The target is the chemotaxis protein CheW from Gammaproteobacteria.

Target sequence: MSNPAEPFDLLLDIAQRSIGNAQGLPAQVDIKPHWSGIGFKLAGHHFVAPMGEVAEILAQPPATRLPGVQAWVRGVSNVRGRLLPLIDLESFFGGALGARKSRRVLALELGDLYTGLIVSEVFGMQHIPTDSFREDIPEMLDPLKPFLAGSYEHNNQVWSVFSPYKLAQNAEFFNAAAT

Starting binder: FNFYAMSLKEKRRYVRQAMRAIPKFFVDFRKSIAGVSDDDEDAEGDDMDDKLNILYQGIRIYRMFYLN

A model of the two together, with the target as the first chain:
Amino acid sequence: MSNPAEPFDLLLDIAQRSIGNAQGLPAQVDIKPHWSGIGFKLAGHHFVAPMGEVAEILAQPPATRLPGVQAWVRGVSNVRGRLLPLIDLESFFGGALGARKSRRVLALELGDLYTGLIVSEVFGMQHIPTDSFREDIPEMLDPLKPFLAGSYEHNNQVWSVFSPYKLAQNAEFFNAAAT
Amino acid sequence: FNFYAMSLKEKRRYVRQAMRAIPKFFVDFRKSIAGVSDDDEDAEGDDMDDKLNILYQGIRIYRMFYLN
């Protein structure tokens, strides 16, 4: 049913399109680029791992210990028919995990690598404006620096970017034999 | 290299050769975790494919943690 006496609807439609098109600054300000990562706690500090580098987050599963490995290798779990090695990330960097109920496993799936990193706490997904990125890395424990990729300031908190991919490419991380 | 895309014959050959270099205690341990016994050596079909895939994962874990 057409309304031939609707010049007001046409003007309203033009005005709405003109506001959106001619004044894109408010919409552009409302649509800032964001970066997403998984927030977690390690060595008493806040980190964020890129979303694309974490395949899933699990409660710490039961594991079978491996013989003759470093203490930070907690063992191997069978997760839905796949063998998942569990790495105690706190112990790897010289610390200790927090309470068991708070622990989570960050599962990595990088090519044919499948590895779980046990962390003390997961804060959930963080959505951070990309313009808050800094290449400066806050002073951290020296062992973590090779795995860091800058930082963000968000919600009055510094989030250091921890790259599981950089960790997975580190030869010393995979040399787990105790001998 | 993609082990999972190999034929059953190719997977069997790969696993047999790789396991010759693995210490016996770890072979027995990994078979126990994967649910594979010596009685399965002539198994065929999807059951054997699943077992070869798990044995491959164990070989990868050995190389990751016991070799540099």

All structures and binding outcomes here are computed, and none is measured.

## Variant 1

Binder F25 rests on target P67, and binder F29 on target T64 and L66. How would you rate F25E with F29V: helps, hurts, or neutral?

Prediction: Neutral, so the starting design stays. E25 keeps its proline contact, while V29 only grazes the target. Binder F26 now meets target L66, perhaps compensating.

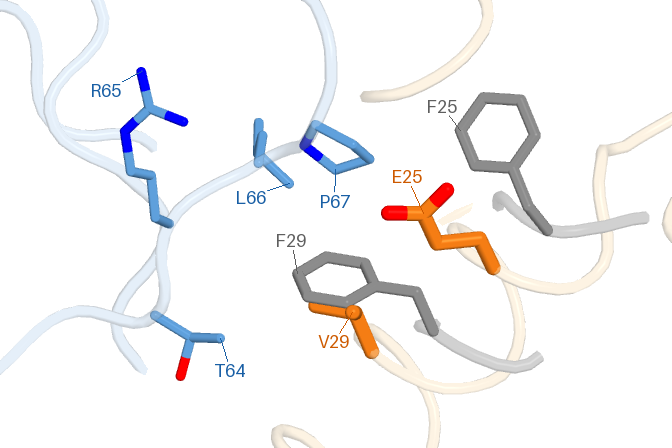
F29V and F25E near target T64, L66 and P67, with old side chains gray, new ones orange and target residues blue. Throughout, dashed lines are the polar contacts of just the one model drawn; the text counts only contacts that most of the models share.

## Variant 2

Binder F25 touches target P67, F26 grazes target L66, and R30 has no steady contact. Is the F25E, F26Y, R30M variant predicted to bind less or more avidly?

Prediction: More avidly, and all three substitutions carry forward. Y26 lies against target L66 and P67. That fuller ring contact may help, though no substitution is isolated.

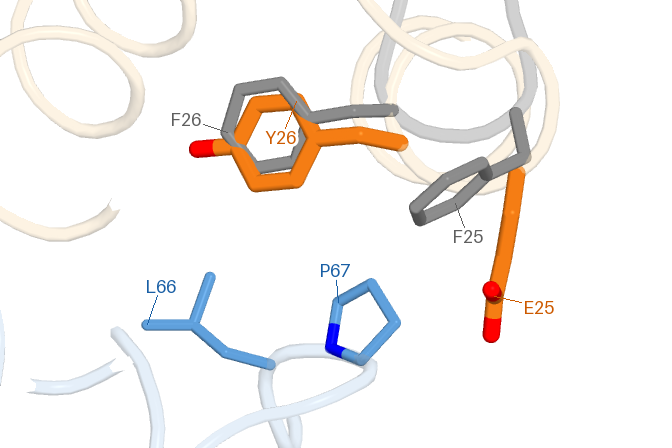
F26Y and F25E beside target L66 and P67.

## Variant 3

In the binder's third helix, I54 contacts target L83, and F65 contacts target P85, F174 and A176. Could I54V with F65V give a tighter modelled hold?

Prediction: No, a far looser hold. V54 still reaches target L83, but V65 keeps only A176 of the ring's target partners. Two smaller side chains probably leave nonpolar surface uncovered.

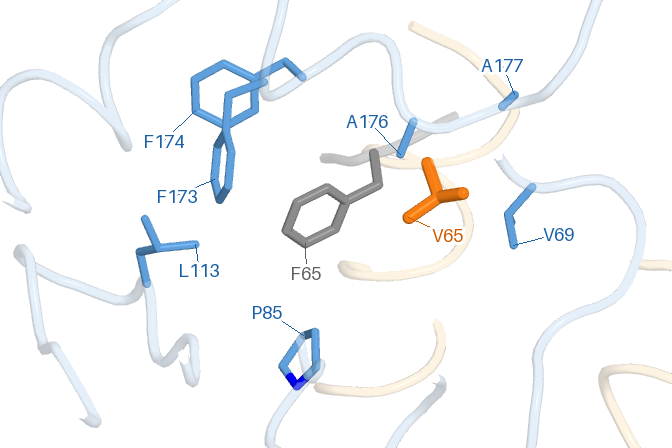
F65V near target P85, F174 and A176.

## Variant 4

Binder I54 meets target L83, while Y66 touches target V69 and hydrogen-bonds to the target's P67 backbone. Is the I54R, Y66A variant a stronger predicted binder?

Prediction: No, it's weaker. Both new residues merely brush the target, and the binder shifts. Losing the tyrosine or placing charge beside a leucine could be responsible.

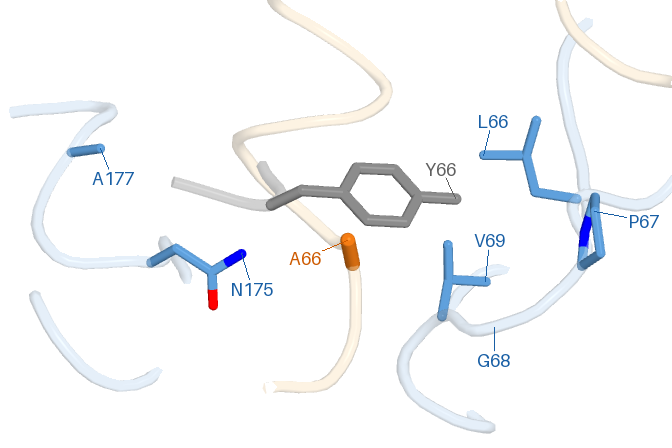
Y66A near target P67, G68 and V69.

## Variant 5

Binder F65 sits against target P85, F174 and A176. Rate F65V alone: helps, hurts, or neutral?

Prediction: Hurts. V65 makes only glancing contacts and loses the backbone hydrogen bond to target A176. Valine seems too short for this hydrophobic patch.

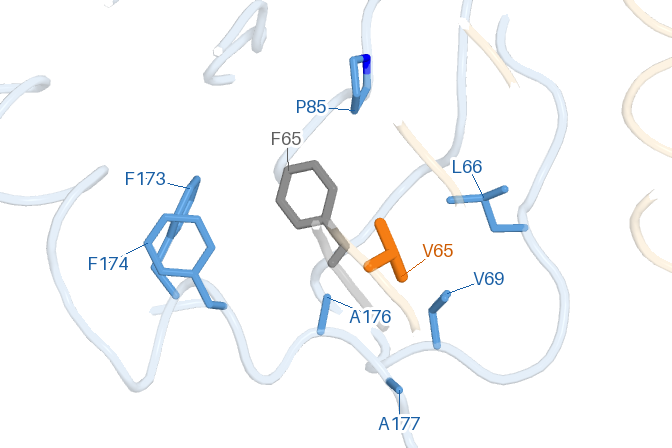
F65V with target P85, F174 and A176.

## Variant 6

Neither I22, in a binder loop, nor K51, in its third helix, steadily touches the target. With I22F and K51D, is binding expected to be less or more avid?

Prediction: More avid, making this the best design so far. Neither new residue makes steady target contact, so the contacts leave the gain unexplained.

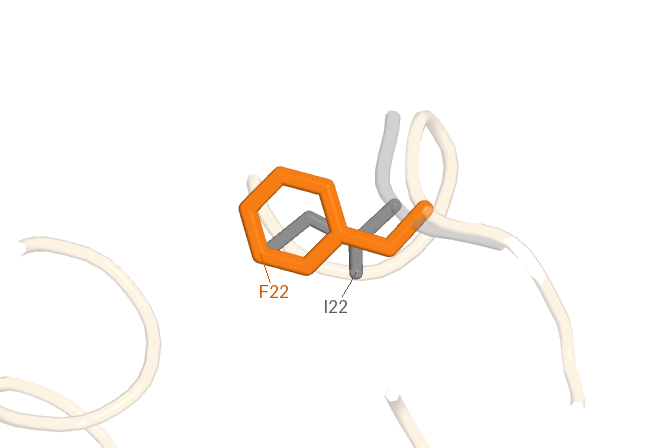
I22F, with no target residue close enough to draw.

## Variant 7

F29, in the binder's second helix, contacts target T64, L66, P67 and V76. Could F29V tighten the predicted hold?

Prediction: Yes, a tighter hold, and F29V is kept. V29 rests only on target P67. Less bulk may let the helix settle better, although the neutral result in variant 1 suggests that context matters.

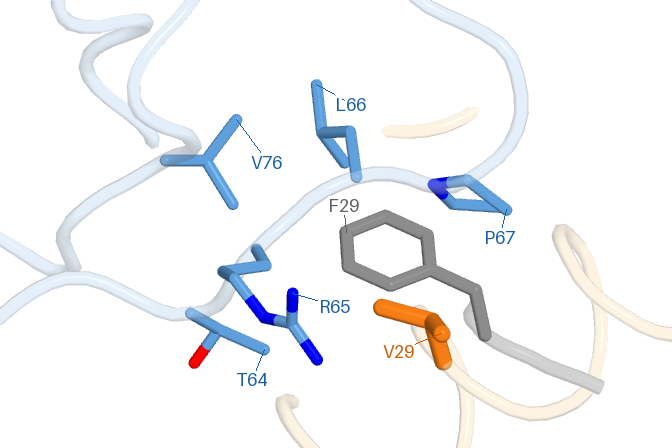
F29V beside target T64, L66, P67 and V76.

## Variant 8

Binder E25 touches target P67, and binder I33 touches target T64. Is the E25I, I33N variant modelled as a stronger binder?

Prediction: No, it's far weaker. I25 keeps the proline contact, and N33 hydrogen-bonds to target T64 and N78. Those bonds may not repay the cost of stripping water from asparagine, but either substitution could be responsible.

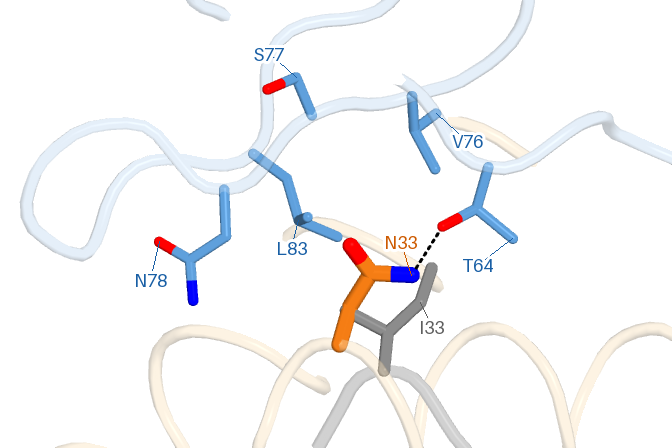
I33N near target T64, N78 and L83.

## Variant 9

Binder E25 meets target P67, I61 meets target L83 and P85, and Y66 meets target P67 and V69. Rate E25M, I61V and Y66G together: helps, hurts, or neutral?

Prediction: Hurts greatly. M25 keeps its contact, V61 loses target L83, and G66 loses the tyrosine's packing and hydrogen bond. Reduced coverage and glycine's flexibility may both contribute.

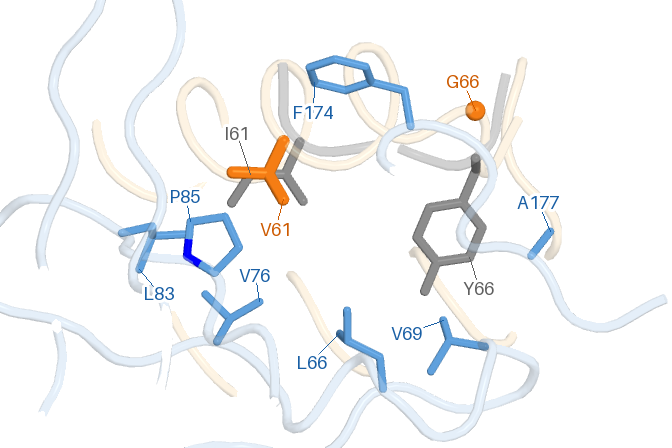
Y66G and I61V near target V69, L83 and P85.

## Variant 10

Binder Y26 leans on target P67. Is Y26D predicted to bind less or more avidly than the best design so far?

Prediction: Far less avidly. D26 has no steady partner, and binder E25 and I33 also lose contacts. The aromatic ring probably helps seat the second helix in a way a short, charged side chain cannot.

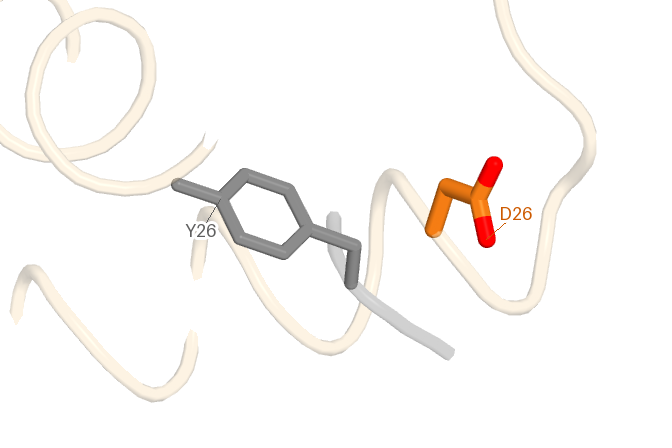
Y26D, with the old binder laid onto the new pose and no target residue close enough to draw.

## Variant 11

Binder E25 and V29 touch target P67, while Q57 hydrogen-bonds to the target backbone at G81 and L83. Could E25L, V29W and Q57Y give a tighter computed hold?

Prediction: No, a much looser one. L25 keeps its contact and W29 adds others, but Y57 trades both backbone bonds for one to target R82. Those lost bonds or crowding by the rings may outweigh the additions.

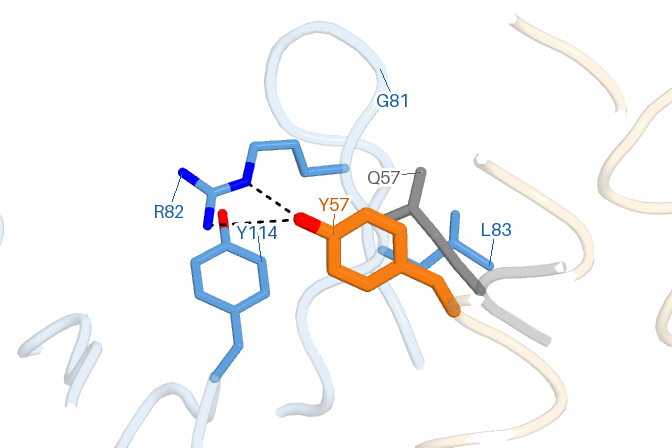
Q57Y beside target G81, R82, L83 and Y114.

## Variant 12

Binder I33 contacts target T64, I54 contacts target G81 and L83, and F65 covers the patch around target P85 and F174. Is the I33Y, I54K, F65R variant expected to bind more strongly?

Prediction: No, far more weakly. The binder cannot be placed reliably, so its contacts are unknown. Putting two charges against largely nonpolar surface is a plausible cause.

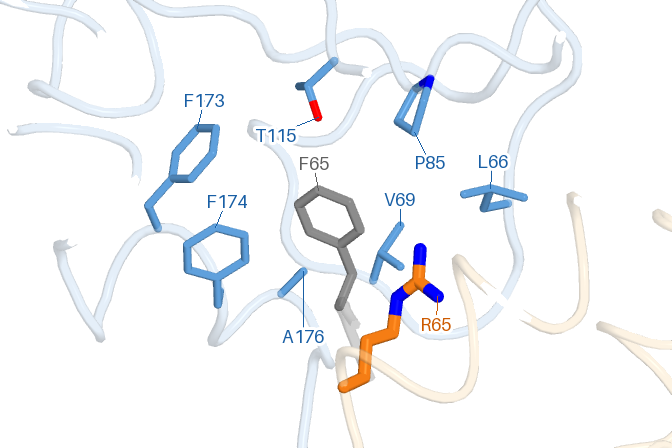
F65R laid onto the earlier design's pose, near target P85, F174 and A176.

## Variant 13

Binder I61 rests on target L83 and P85, and binder M64 on target D112, L113 and F174. Rate I61V with M64E: helps, hurts, or neutral?

Prediction: Hurts. V61 only skims the surface, and E64 retains just target F174. Thinner packing and repulsion from target D112 may both matter.

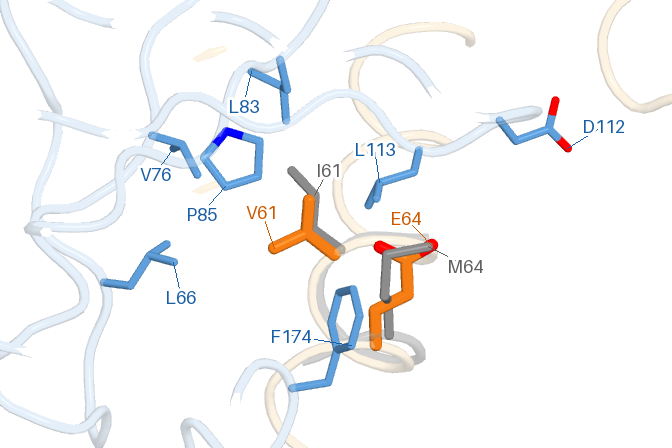
I61V and M64E near target L83, P85, D112 and F174.

## Variant 14

Binder R60 forms a salt bridge with target D112, and F65 touches target P85, T115, F174 and A176. Do R60E and F65Y make predicted binding less or more avid?

Prediction: About equally avid, so neither is kept. E60 loses the bridge, while Y65 preserves most ring contacts and hydrogen-bonds to target T115. The effects may cancel, or both may be small.

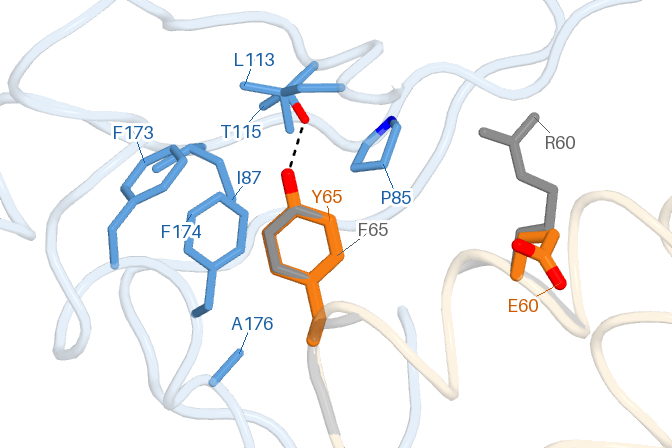
F65Y and R60E with target P85, T115, F174 and A176.

## Variant 15

Binder E25 touches target P67, G58 grazes target L83, and F65 lies against target P85 and F174. Could E25L, G58P and F65W tighten the modelled hold?

Prediction: No, it is far looser, and no dependable arrangement emerges. Proline may disrupt the third helix, or tryptophan may be too large, but their effects cannot be separated.

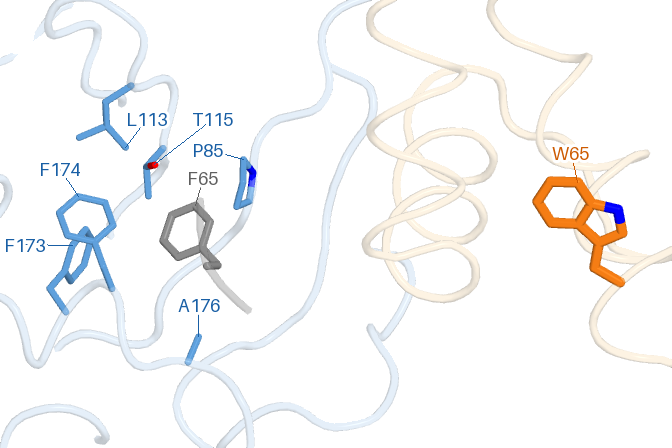
F65W laid onto the earlier design's pose, near target P85, T115 and F174.

## Variant 16

Binder loop residue F22 has no lasting target contact. Is the F22I variant a stronger predicted binder?

Prediction: No, it binds about as well, and F22 stays. I22 also lacks a partner. This hints that K51D mattered more in variant 6, though it is never tried alone.

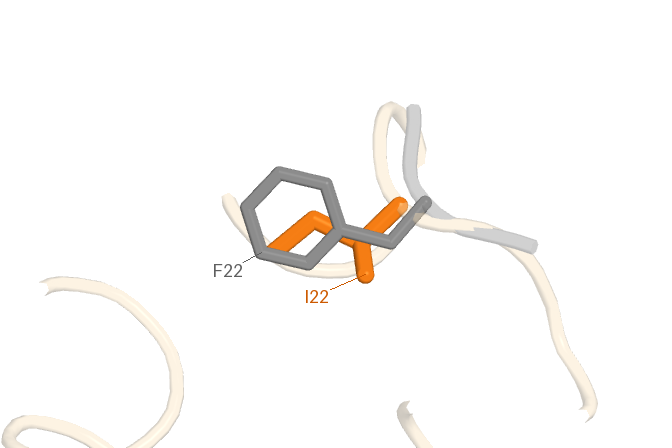
F22I, with no target residue near enough to show.

## Variant 17

Binder R60 pairs with target D112, and binder I61 covers target L83 and P85. Rate R60E with I61R: helps, hurts, or neutral?

Prediction: Hurts greatly. The salt bridge disappears, although R61 hydrogen-bonds to the target backbone at L83 and Y114. Since R60E is tolerated alongside F65Y, burying a charge at position 61 is the likelier problem.

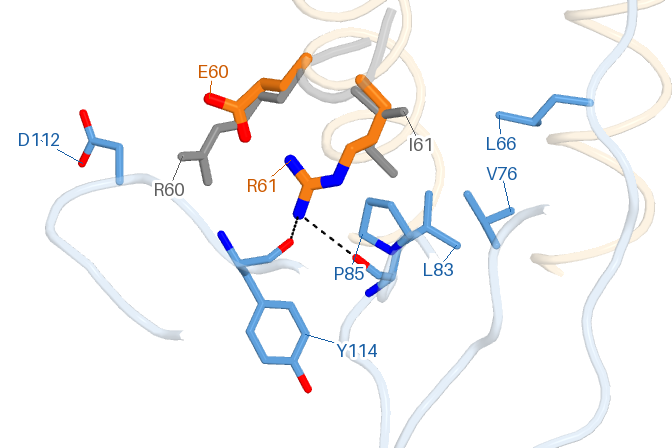
I61R and R60E near target L83, P85, D112 and Y114.

## Variant 18

Binder E25 meets target P67, and binder M64 meets target D112, L113 and F174. Is the E25I, M64K variant expected to bind less or more avidly?

Prediction: Far less avidly. I25 keeps its contact, while K64 retains only target F174. As in variant 13, charge may suit this site poorly, though E25I could share the blame.

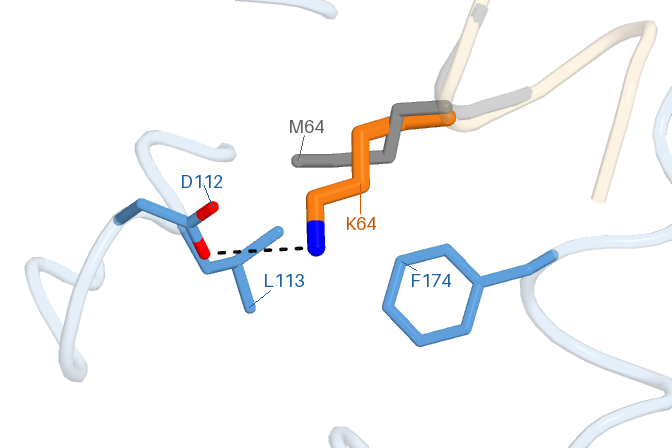
M64K beside target D112, L113 and F174.

## What the predictions favor

The best design overall is variant 7: FNFYAMSLKEKRRYVRQAMRAFPKEYVDVMKSIAGVSDDDEDAEGDDMDDDLNILYQGIRIYRMFYLN

It carries I22F, F25E, F26Y, F29V, R30M and K51D, and is predicted to bind far better than the start.

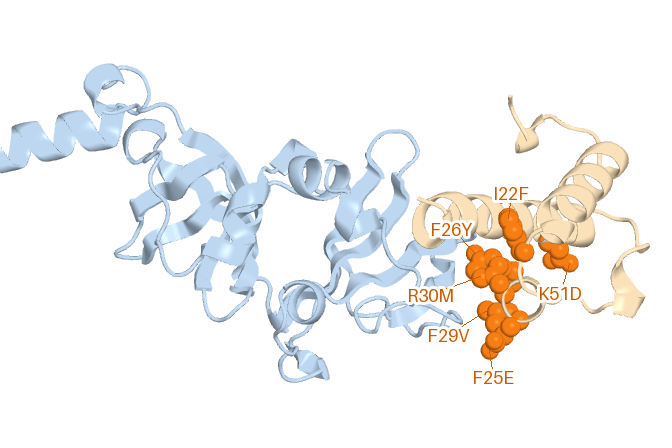
The final complex, with the target pale blue, the binder pale orange and side chains that differ from the start as orange spheres.

On the binder's second helix, the predictions favor tyrosine at 26 and a compact valine at 29, both against target P67. E25 and I33 appear worth keeping, though they change only alongside other residues.

On the third helix, they favor an aromatic ring at 65, phenylalanine or possibly tyrosine, against target P85 and F174. Combined substitutions also suggest keeping nonpolar I54 and I61 over target L83, M64 against target L113 and F174, and Q57 and Y66 for their hydrogen bonds to the target backbone. The salt bridge from binder R60 may be dispensable.

The predictions argue against aspartate at binder position 26 and valine at 65. More tentatively, they discourage charge at 54, 61, 64 or 65, smaller side chains at 61 or 66, and proline within the third helix.